# Fitting an antibody to the aromatic and charged surface of TsaE

A surface that sets phenylalanines beside lysines and glutamates poses a mixed chemical problem. The rings favor nonpolar cover, while the charges need water or a polar partner. Lysine invites both treatments, since its charged tip ends a hydrocarbon stem. Here that surface belongs to TsaE, a tRNA threonylcarbamoyladenosine biosynthesis protein from Alphaproteobacteria, and the binder is an antibody Fv. Every structure and binding effect described is computed, not measured.

Target sequence: MQKKNKENGIEFFVESEKDTELIARRLAKIVQKKDIVALSGDLGVGKTVFARAFINALPGALEEVLSPSFPILQIYERAKVEVYHFDFFRLEKPEDAFELGIEEAFGCAISLIEWPERLDFFLPKKSLEIEISFLGGVTERVIKMSGSKVWSKRIRNI

Starting Fv: VH: EVQLVESGGGLVQPGGSLRLSCAASGFDVSLLEMHWVRQAPGKGLEWVASIDPLVSDTYYADSVKGRFTISADTSKNTAYLQMNSLRAEDTAVYYCARANPTPAYSRDVSLEYWGQGTLVTVSS VL: DIQMTQSPSSLSASVGDRVTITCRASQSIGDYLAWYQQKPGKAPKLLIYSATSLLSGVPSRFSGSRSGTDFTLTISSLQPEDFATYYCQQYDDETNTLTFGQGTKVEIK

Modelled complex:
Amino acid sequence: MQKKNKENGIEFFVESEKDTELIARRLAKIVQKKDIVALSGDLGVGKTVFARAFINALPGALEEVLSPSFPILQIYERAKVEVYHFDFFRLEKPEDAFELGIEEAFGCAISLIEWPERLDFFLPKKSLEIEISFLGGVTERVIKMSGSKVWSKRIRNI
Amino acid sequence: EVQLVESGGGLVQPGGSLRLSCAASGFDVSLLEMHWVRQAPGKGLEWVASIDPLVSDTYYADSVKGRFTISADTSKNTAYLQMNSLRAEDTAVYYCARANPTPAYSRDVSLEYWGQGTLVTVSS
Amino acid sequence: DIQMTQSPSSLSASVGDRVTITCRASQSIGDYLAWYQQKPGKAPKLLIYSATSLLSGVPSRFSGSRSGTDFTLTISSLQPEDFATYYCQQYDDETNTLTFGQGTKVEIK
């Protein structure tokens, strides 16, 4: 796994699911209540692998974590915080997210959002944006993390 | 059509309080950033406060921090600025403004729609 | 703290002139800069956002550019309705605060 620091974030060149899991666990150690993590990438790229490792790295009982493509939302109760795991693949209109408790998540919990582009301009600017993309080989990926100056400073040493 | 109408300005003594209202139409105030910007007579623009109601975050200029509170009431589609411990230097026209909605990947802030302002005069 | 220095504070120009107004940031602000026009007794009007993007409905004689921490608003051929005061505004994505420049009054010569 290779890391490159960028002006607005970090790129990781990963070779396996283990590398993806490690990055997710490292991120989990620095997140705080009210943080929003937006996770983008094509189907099968590793978003669920990232989400599972992220959620289970927070103190609490191990959970079976799947992308909630049909229910759109799954809530995981960790020792000191809840994680709202959204999958907006099936979201028809950005406004429909409000019926799913997105305001409660943003105000009180950690939000982990798959397919964040479906929120359009409702995705808060304070979000950490993570893009996972294929890199040639079967298991190789690029994981790009970017955000505001606040996030760039927080993720510098992941 | 987006419209913003400020009200609640007036004459108040130093140390007093006043609440400004910004009635919005043409969009849902709960969904977009609302800002207050003031302009002292004959002077430039000064940003005062903002609220992003979707994430329940508020921000303030140092000159007003601790004295002013921005809020929004979604049932009335209205943003407010509660101004306490008013000083002579708070005398200004107060504008409310709505942020320019940007694509998800953009983090810039600019103010697309503005009200016509309400005058606050702090004088003995 | 990000400081914005806007210059000139005023200028006199004739209809048809090319007008250039500058803002300099004390540190890098990316493209997080907007330009506004304000006429006496009126609210400001957004012209340019993200340093170079022209808001829909704003005449194409207005343009914005960036070179490092220097930002420029250009009016290619000044029209009678362009006599106004112009402000730049930066957004600081670390503190989530906005700062306006001091303003540039464009007057008829």

Binder residues are marked HC (heavy chain) or LC (light chain), and unmarked residues belong to the target. Numbering runs sequentially along each chain, without an antibody numbering scheme. Each mutant is built on and compared with the template, the best design so far.

## HC Asp57→Tyr

HC Asp57, in CDR-H2, forms salt bridges with Lys34 and Lys126. HC Asp57→Tyr is predicted to render the binder far less potent, and the template stands. The mutant has no reliable docked arrangement. A neutral ring cannot replace a carboxylate between two lysines, which likely explains the loss.

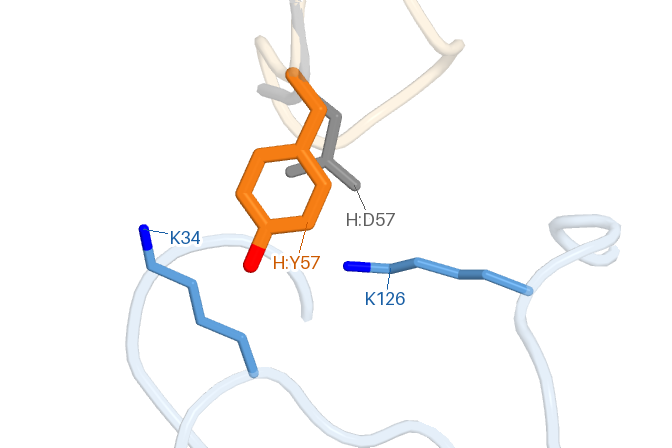
HC Asp57→Tyr is shown with the old side chain in gray, the new one in orange, and target residues Lys34 and Lys126 in blue. Here and below, any dashes link polar atoms that lie close in one sampled model; some don't hold up in repeat predictions, and the text doesn't count them.

## HC Leu32→Ile and HC Ser106→Tyr

HC Leu32, in CDR-H1, rests against Phe121, while HC Ser106, in CDR-H3, only grazes Lys125. Where both substitutions are made, predicted affinity falls sharply, so neither is kept. The complex cannot be placed with confidence, and either the shifted branch point or the added ring could be responsible.

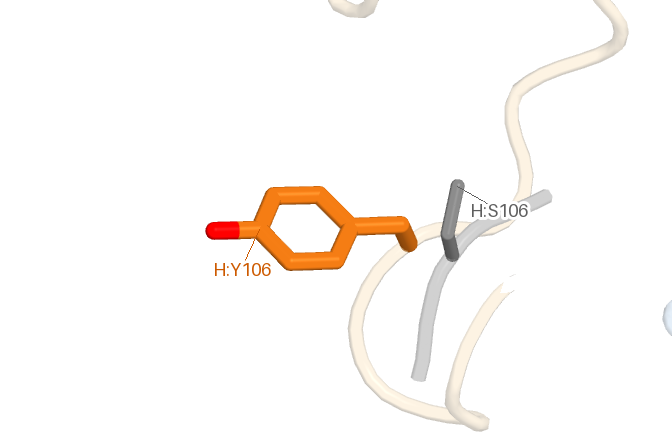
HC Ser106→Tyr is shown with no target residue close enough to draw.

## HC Ser106→Gln

This time the serine that grazes Lys125 changes alone. The predicted effect of HC Ser106→Gln is an impairment, and the template is unchanged. The glutamine finds no lasting partner, and neighboring HC Arg107 loses its packing against Lys125 and Ser148. The cost may therefore be indirect, through a shift in the loop.

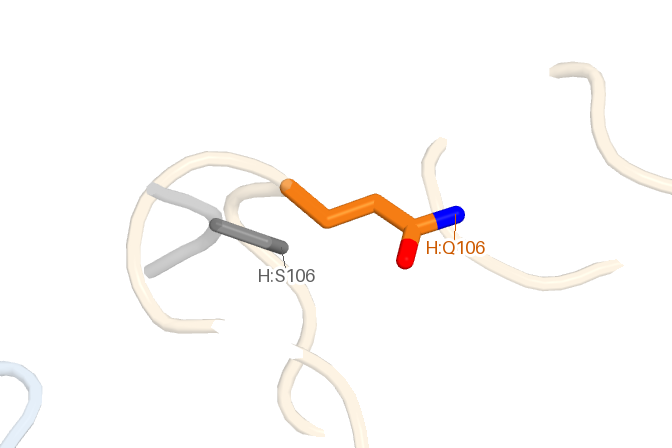
HC Ser106→Gln is shown, with no target residue within drawing range.

## LC Tyr91→Arg

LC Tyr91, in CDR-L3, lies against Lys125. For the LC Tyr91→Arg mutant, the computed strength of binding shrinks greatly, and tyrosine stays. No trustworthy pose emerges. The substitution removes an aromatic face suited to lysine, and putting like charges together may add to the cost.

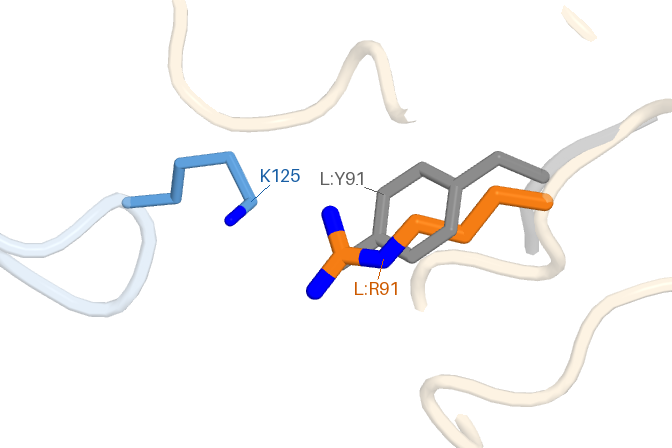
LC Tyr91→Arg is laid onto the earlier design's pose beside Lys125.

## HC Ser106→Arg and LC Gly30→Tyr

HC Ser106 brushes Lys125, and LC Gly30, in CDR-L1, has no stable contact. The double mutant is predicted to bind more strongly and becomes the template.

LC Tyr30 now packs against Glu7, Asn8 and Lys149. HC Arg106 still only brushes Lys125, and HC Leu54 loses contact with Phe106. A ring covering previously unused surface is the plausible source of the gain, but neither substitution is tested alone.

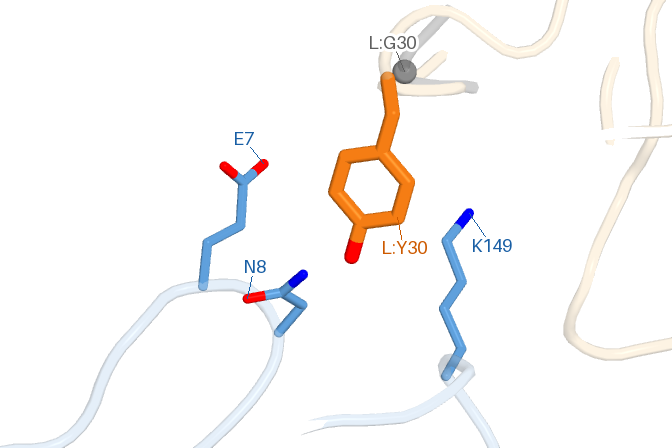
LC Gly30→Tyr is shown with Glu7, Asn8 and Lys149.

## LC Tyr91→Arg on the updated template

LC Tyr91 still leans on Lys125 in this template. With arginine installed, the design is expected to prove an inferior binder, and it is set aside. This time the complex can be modelled, and it shows the arginine scarcely reaching Lys125, which again suggests that the ring's packing matters.

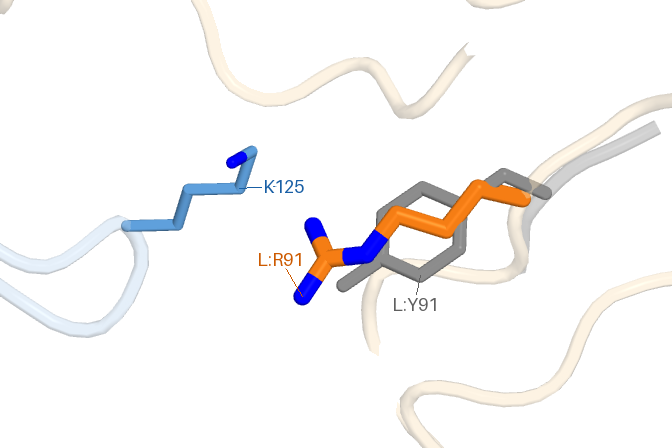
LC Tyr91→Arg is shown next to Lys125.

## HC Val109→Tyr

HC Val109, in CDR-H3, also touches Lys125. HC Val109→Tyr renders the binder less potent in the prediction, so valine remains.

The tyrosine keeps the contact, and HC Arg107 and HC Asp108 gain hydrogen bonds to Lys125 involving backbone atoms. However, the lysine loses its salt bridge with HC Glu33 and its packing with LC Tyr91. The larger side chain seems to displace it from better partners.

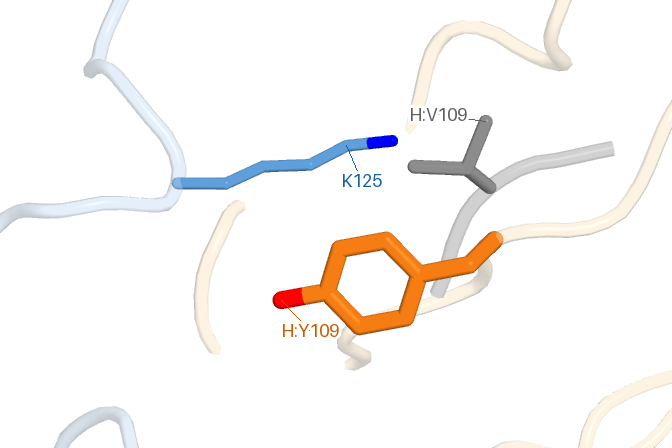
HC Val109→Tyr is shown with Lys125.

## HC Leu31→Arg

HC Leu31, in CDR-H1, packs against Phe98 and Phe122. Where HC Leu31→Arg is made, modelled affinity climbs, and this mutant becomes the template.

The arginine touches the same two rings, so the contacts alone do not explain the gain. Its stem may preserve nonpolar packing while its guanidinium adds a cation–π attraction. Glu95 lies nearby, but no salt bridge is seen.

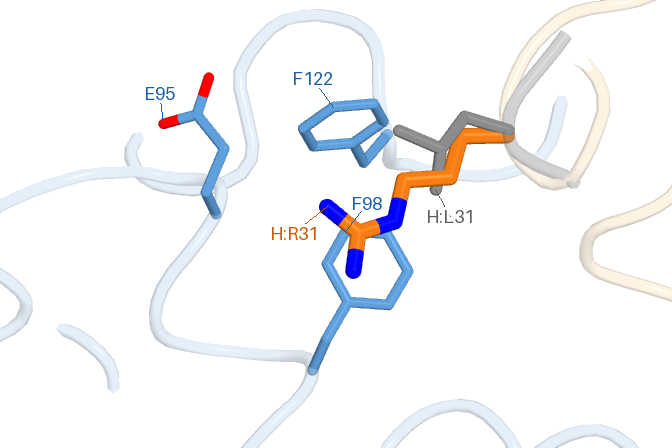
HC Leu31→Arg is shown with Glu95, Phe98 and Phe122.

## HC Arg107→His

HC Arg107, in CDR-H3, forms a salt bridge with Glu129, hydrogen bonds to the Ser146 backbone and touches Gly147. The computed verdict on HC Arg107→His is a probable impairment, and arginine is retained.

Histidine keeps the Gly147 contact and hydrogen bonds to Glu129 and the Lys125 backbone, while HC Arg106 gains contact with Leu123. These apparently do not repay the lost ion pair, as histidine is shorter and usually neutral.

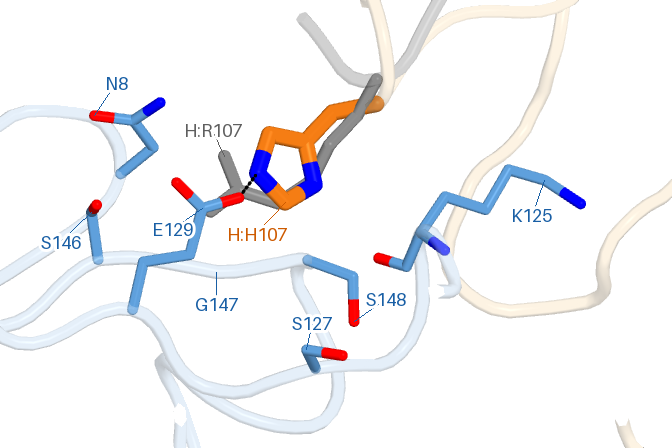
HC Arg107→His is shown among Asn8, Lys125, Ser127, Glu129, Ser146, Gly147 and Ser148.

## LC Asp93→Leu

LC Asp93, in CDR-L3, sits against Ser148 and Lys149 and hydrogen bonds to the Lys149 backbone. For the LC Asp93→Leu mutant, predicted binding strength drops steeply, and the template holds. The mutant's placement on the target is uncertain. Leucine is close to aspartate in shape but cannot accept a hydrogen bond, so that polar anchor is probably what is missed.

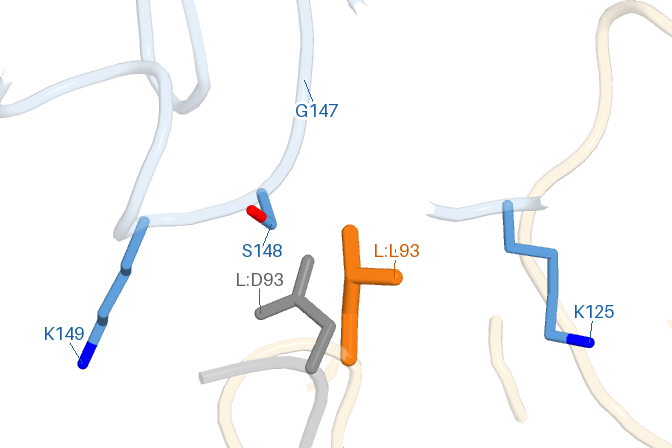
LC Asp93→Leu is shown with Lys125, Gly147, Ser148 and Lys149.

## LC Ser28→Thr

LC Ser28, in CDR-L1, hydrogen bonds to Lys149 through its own backbone. The LC Ser28→Thr mutant is predicted to bind about as strongly and is not adopted. The bond survives, as suits an interaction that needs no particular side chain. HC Pro103 also gains contact with Phe121, without evident benefit.

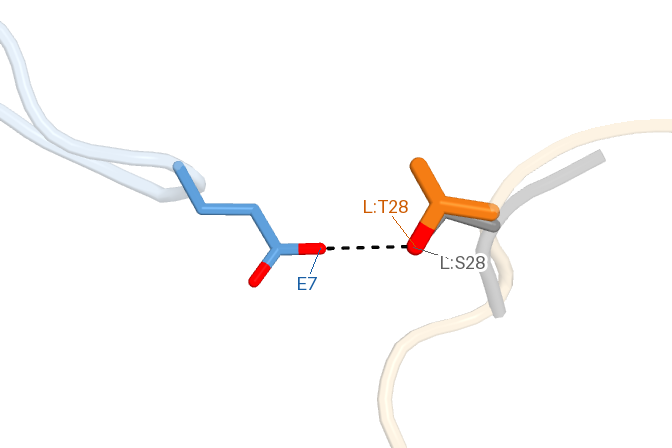
LC Ser28→Thr is shown beside Glu7.

## HC Leu54→Phe and LC Tyr30→Leu

HC Leu54, in CDR-H2, packs against Phe98 and Phe122. LC Tyr30 covers Glu7, Asn8 and Lys149 and hydrogen bonds to the Glu7 backbone. With both substitutions installed, the design is expected to be a far inferior binder, and both are dropped.

HC Phe54 adds contacts with Ile102, Glu103 and Phe106, and HC Arg107 gains a Lys125 backbone hydrogen bond and packing on Glu129. LC Leu30, however, keeps only a touch on Glu7. The lost tyrosine contacts or crowding by the new ring could each explain the result.

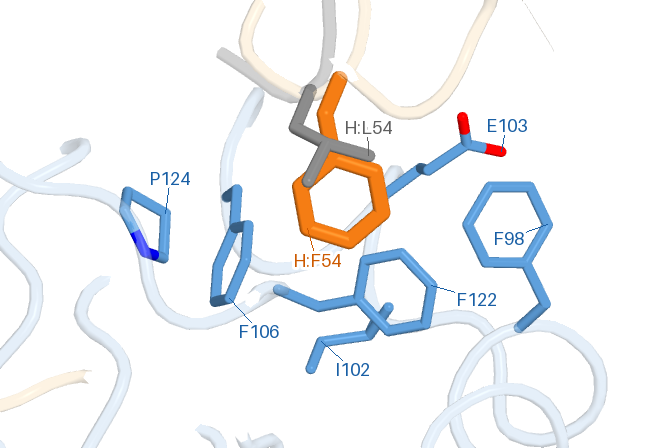
HC Leu54→Phe is shown with Phe98, Ile102, Glu103, Phe106, Phe122 and Pro124.

## HC Leu54→Trp and HC Val109→Glu

HC Leu54 meets Phe98 and Phe122, and HC Val109 meets Lys125. Together, these substitutions are predicted to render the binder much less potent, leaving the template in place.

HC Trp54 extends to Ile102 and Phe106, and HC Glu109 forms a salt bridge with Lys125, but LC Tyr91 loses that lysine, as it does with HC Tyr109. Disturbed packing there is one candidate cause, and bulk at HC 54 is another. Extra contacts need not mean a better fit.

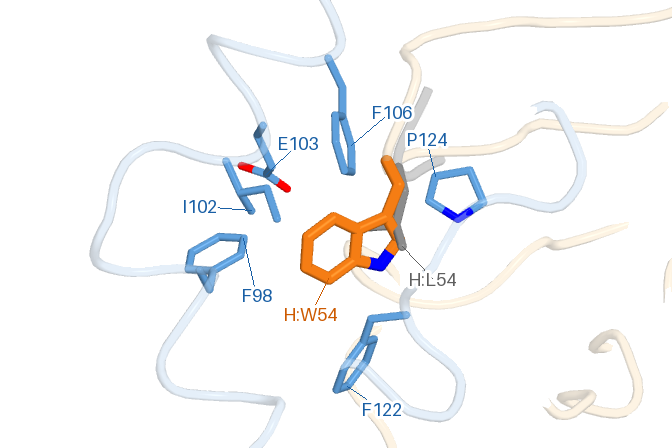
HC Leu54→Trp is shown with Phe98, Ile102, Glu103, Phe106, Phe122 and Pro124.

## HC Tyr105→Phe

HC Tyr105, in CDR-H3, makes only glancing contact with Glu129. Where HC Tyr105→Phe is made, predicted affinity rises, giving a new template.

The ring now nestles against Pro116, Glu117, Leu123 and Glu129. HC Pro103 picks up Phe121, and HC Ala104 packs against Asp120 and forms a backbone-to-backbone hydrogen bond with it. Shedding a hydroxyl that is costly to bury probably lets the ring sink in and draw the loop closer.

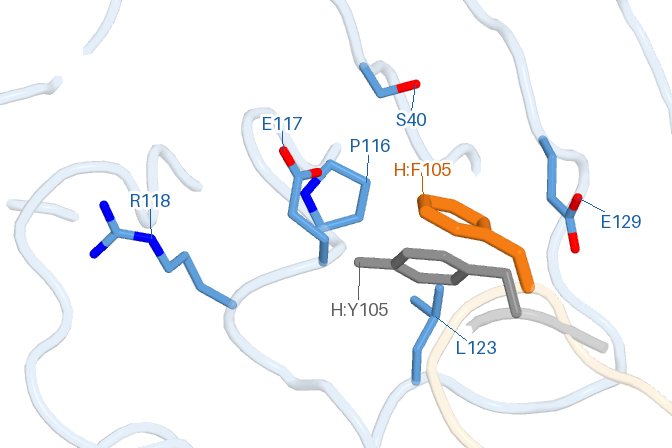
HC Tyr105→Phe is shown among Ser40, Pro116, Glu117, Arg118, Leu123 and Glu129.

## LC Tyr91→Ile

LC Tyr91 continues to flank Lys125. The predicted effect of LC Tyr91→Ile is a large impairment, so the substitution is discarded.

Isoleucine makes no persistent target contact. HC Arg107 gains a hydrogen bond to the Lys125 backbone, but HC Pro103 loses Phe121 and HC Phe105 loses Glu117. Since both arginine and isoleucine fall short, the position seems to need the ring's reach and flat face.

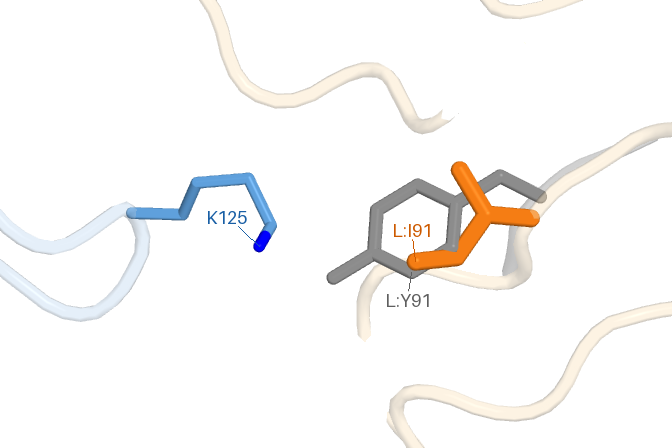
LC Tyr91→Ile is shown with Lys125.

## HC Ser56→Arg

HC Ser56, in CDR-H2, has no consistent target partner. For the HC Ser56→Arg mutant, computed binding strength persists at about the same level, and serine is kept. The arginine touches the target's Gly107, and both its backbone and that of HC Val55 hydrogen bond to Lys34. The cost of ordering a long side chain may offset these additions.

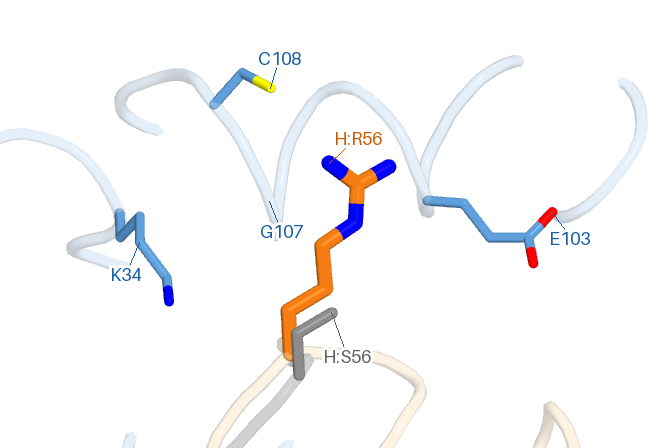
HC Ser56→Arg is shown with Lys34, Glu103, Gly107 and Cys108.

## What TsaE asks of a binder

The best design carries HC Leu31→Arg, HC Tyr105→Phe, HC Ser106→Arg and LC Gly30→Tyr. It is predicted to bind far more strongly than the starting Fv, with a confidently modelled interface.

Final Fv: VH: EVQLVESGGGLVQPGGSLRLSCAASGFDVSRLEMHWVRQAPGKGLEWVASIDPLVSDTYYADSVKGRFTISADTSKNTAYLQMNSLRAEDTAVYYCARANPTPAFRRDVSLEYWGQGTLVTVSS VL: DIQMTQSPSSLSASVGDRVTITCRASQSIYDYLAWYQQKPGKAPKLLIYSATSLLSGVPSRFSGSRSGTDFTLTISSLQPEDFATYYCQQYDDETNTLTFGQGTKVEIK

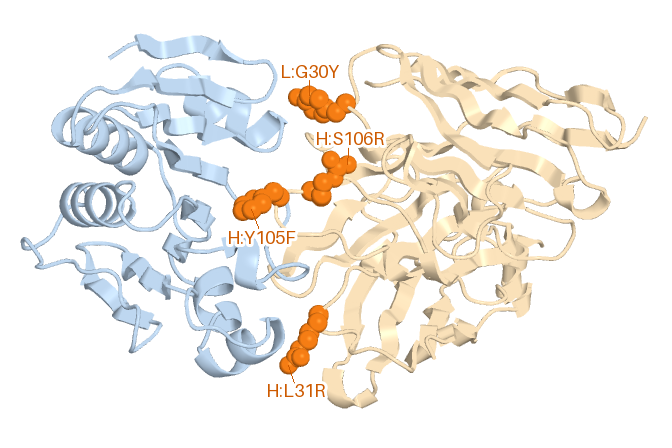
The final complex is shown with the target in pale blue, the binder in pale orange, and side chains that differ from the start as orange spheres.

The predictions favor surrounding Lys125 with an acid at HC 33, an aromatic ring at LC 91 and a compact valine at HC 109. They also favor keeping the polar anchors: HC Asp57 for Lys126, HC Arg107 for Glu129 and LC Asp93 for the Lys149 backbone. LC Glu94 pairs with Lys153, though it goes untested.

Against Phe98 and Phe122, the preferred combination is arginine at HC 31 with leucine at HC 54. A ring without a hydroxyl suits HC 105, beside Pro116 and Leu123. Tyrosine at LC 30 covers Glu7, Asn8 and Lys149, although its benefit is seen only together with HC Arg106.

The predictions argue against neutralizing the anchors, removing the LC 91 ring or crowding Lys125. Larger rings at HC 54 are suspect but never tested alone, and the substitutions tried at LC 28 and HC 56 change little. New contacts appear most useful when they leave the existing partnerships around Lys125 intact.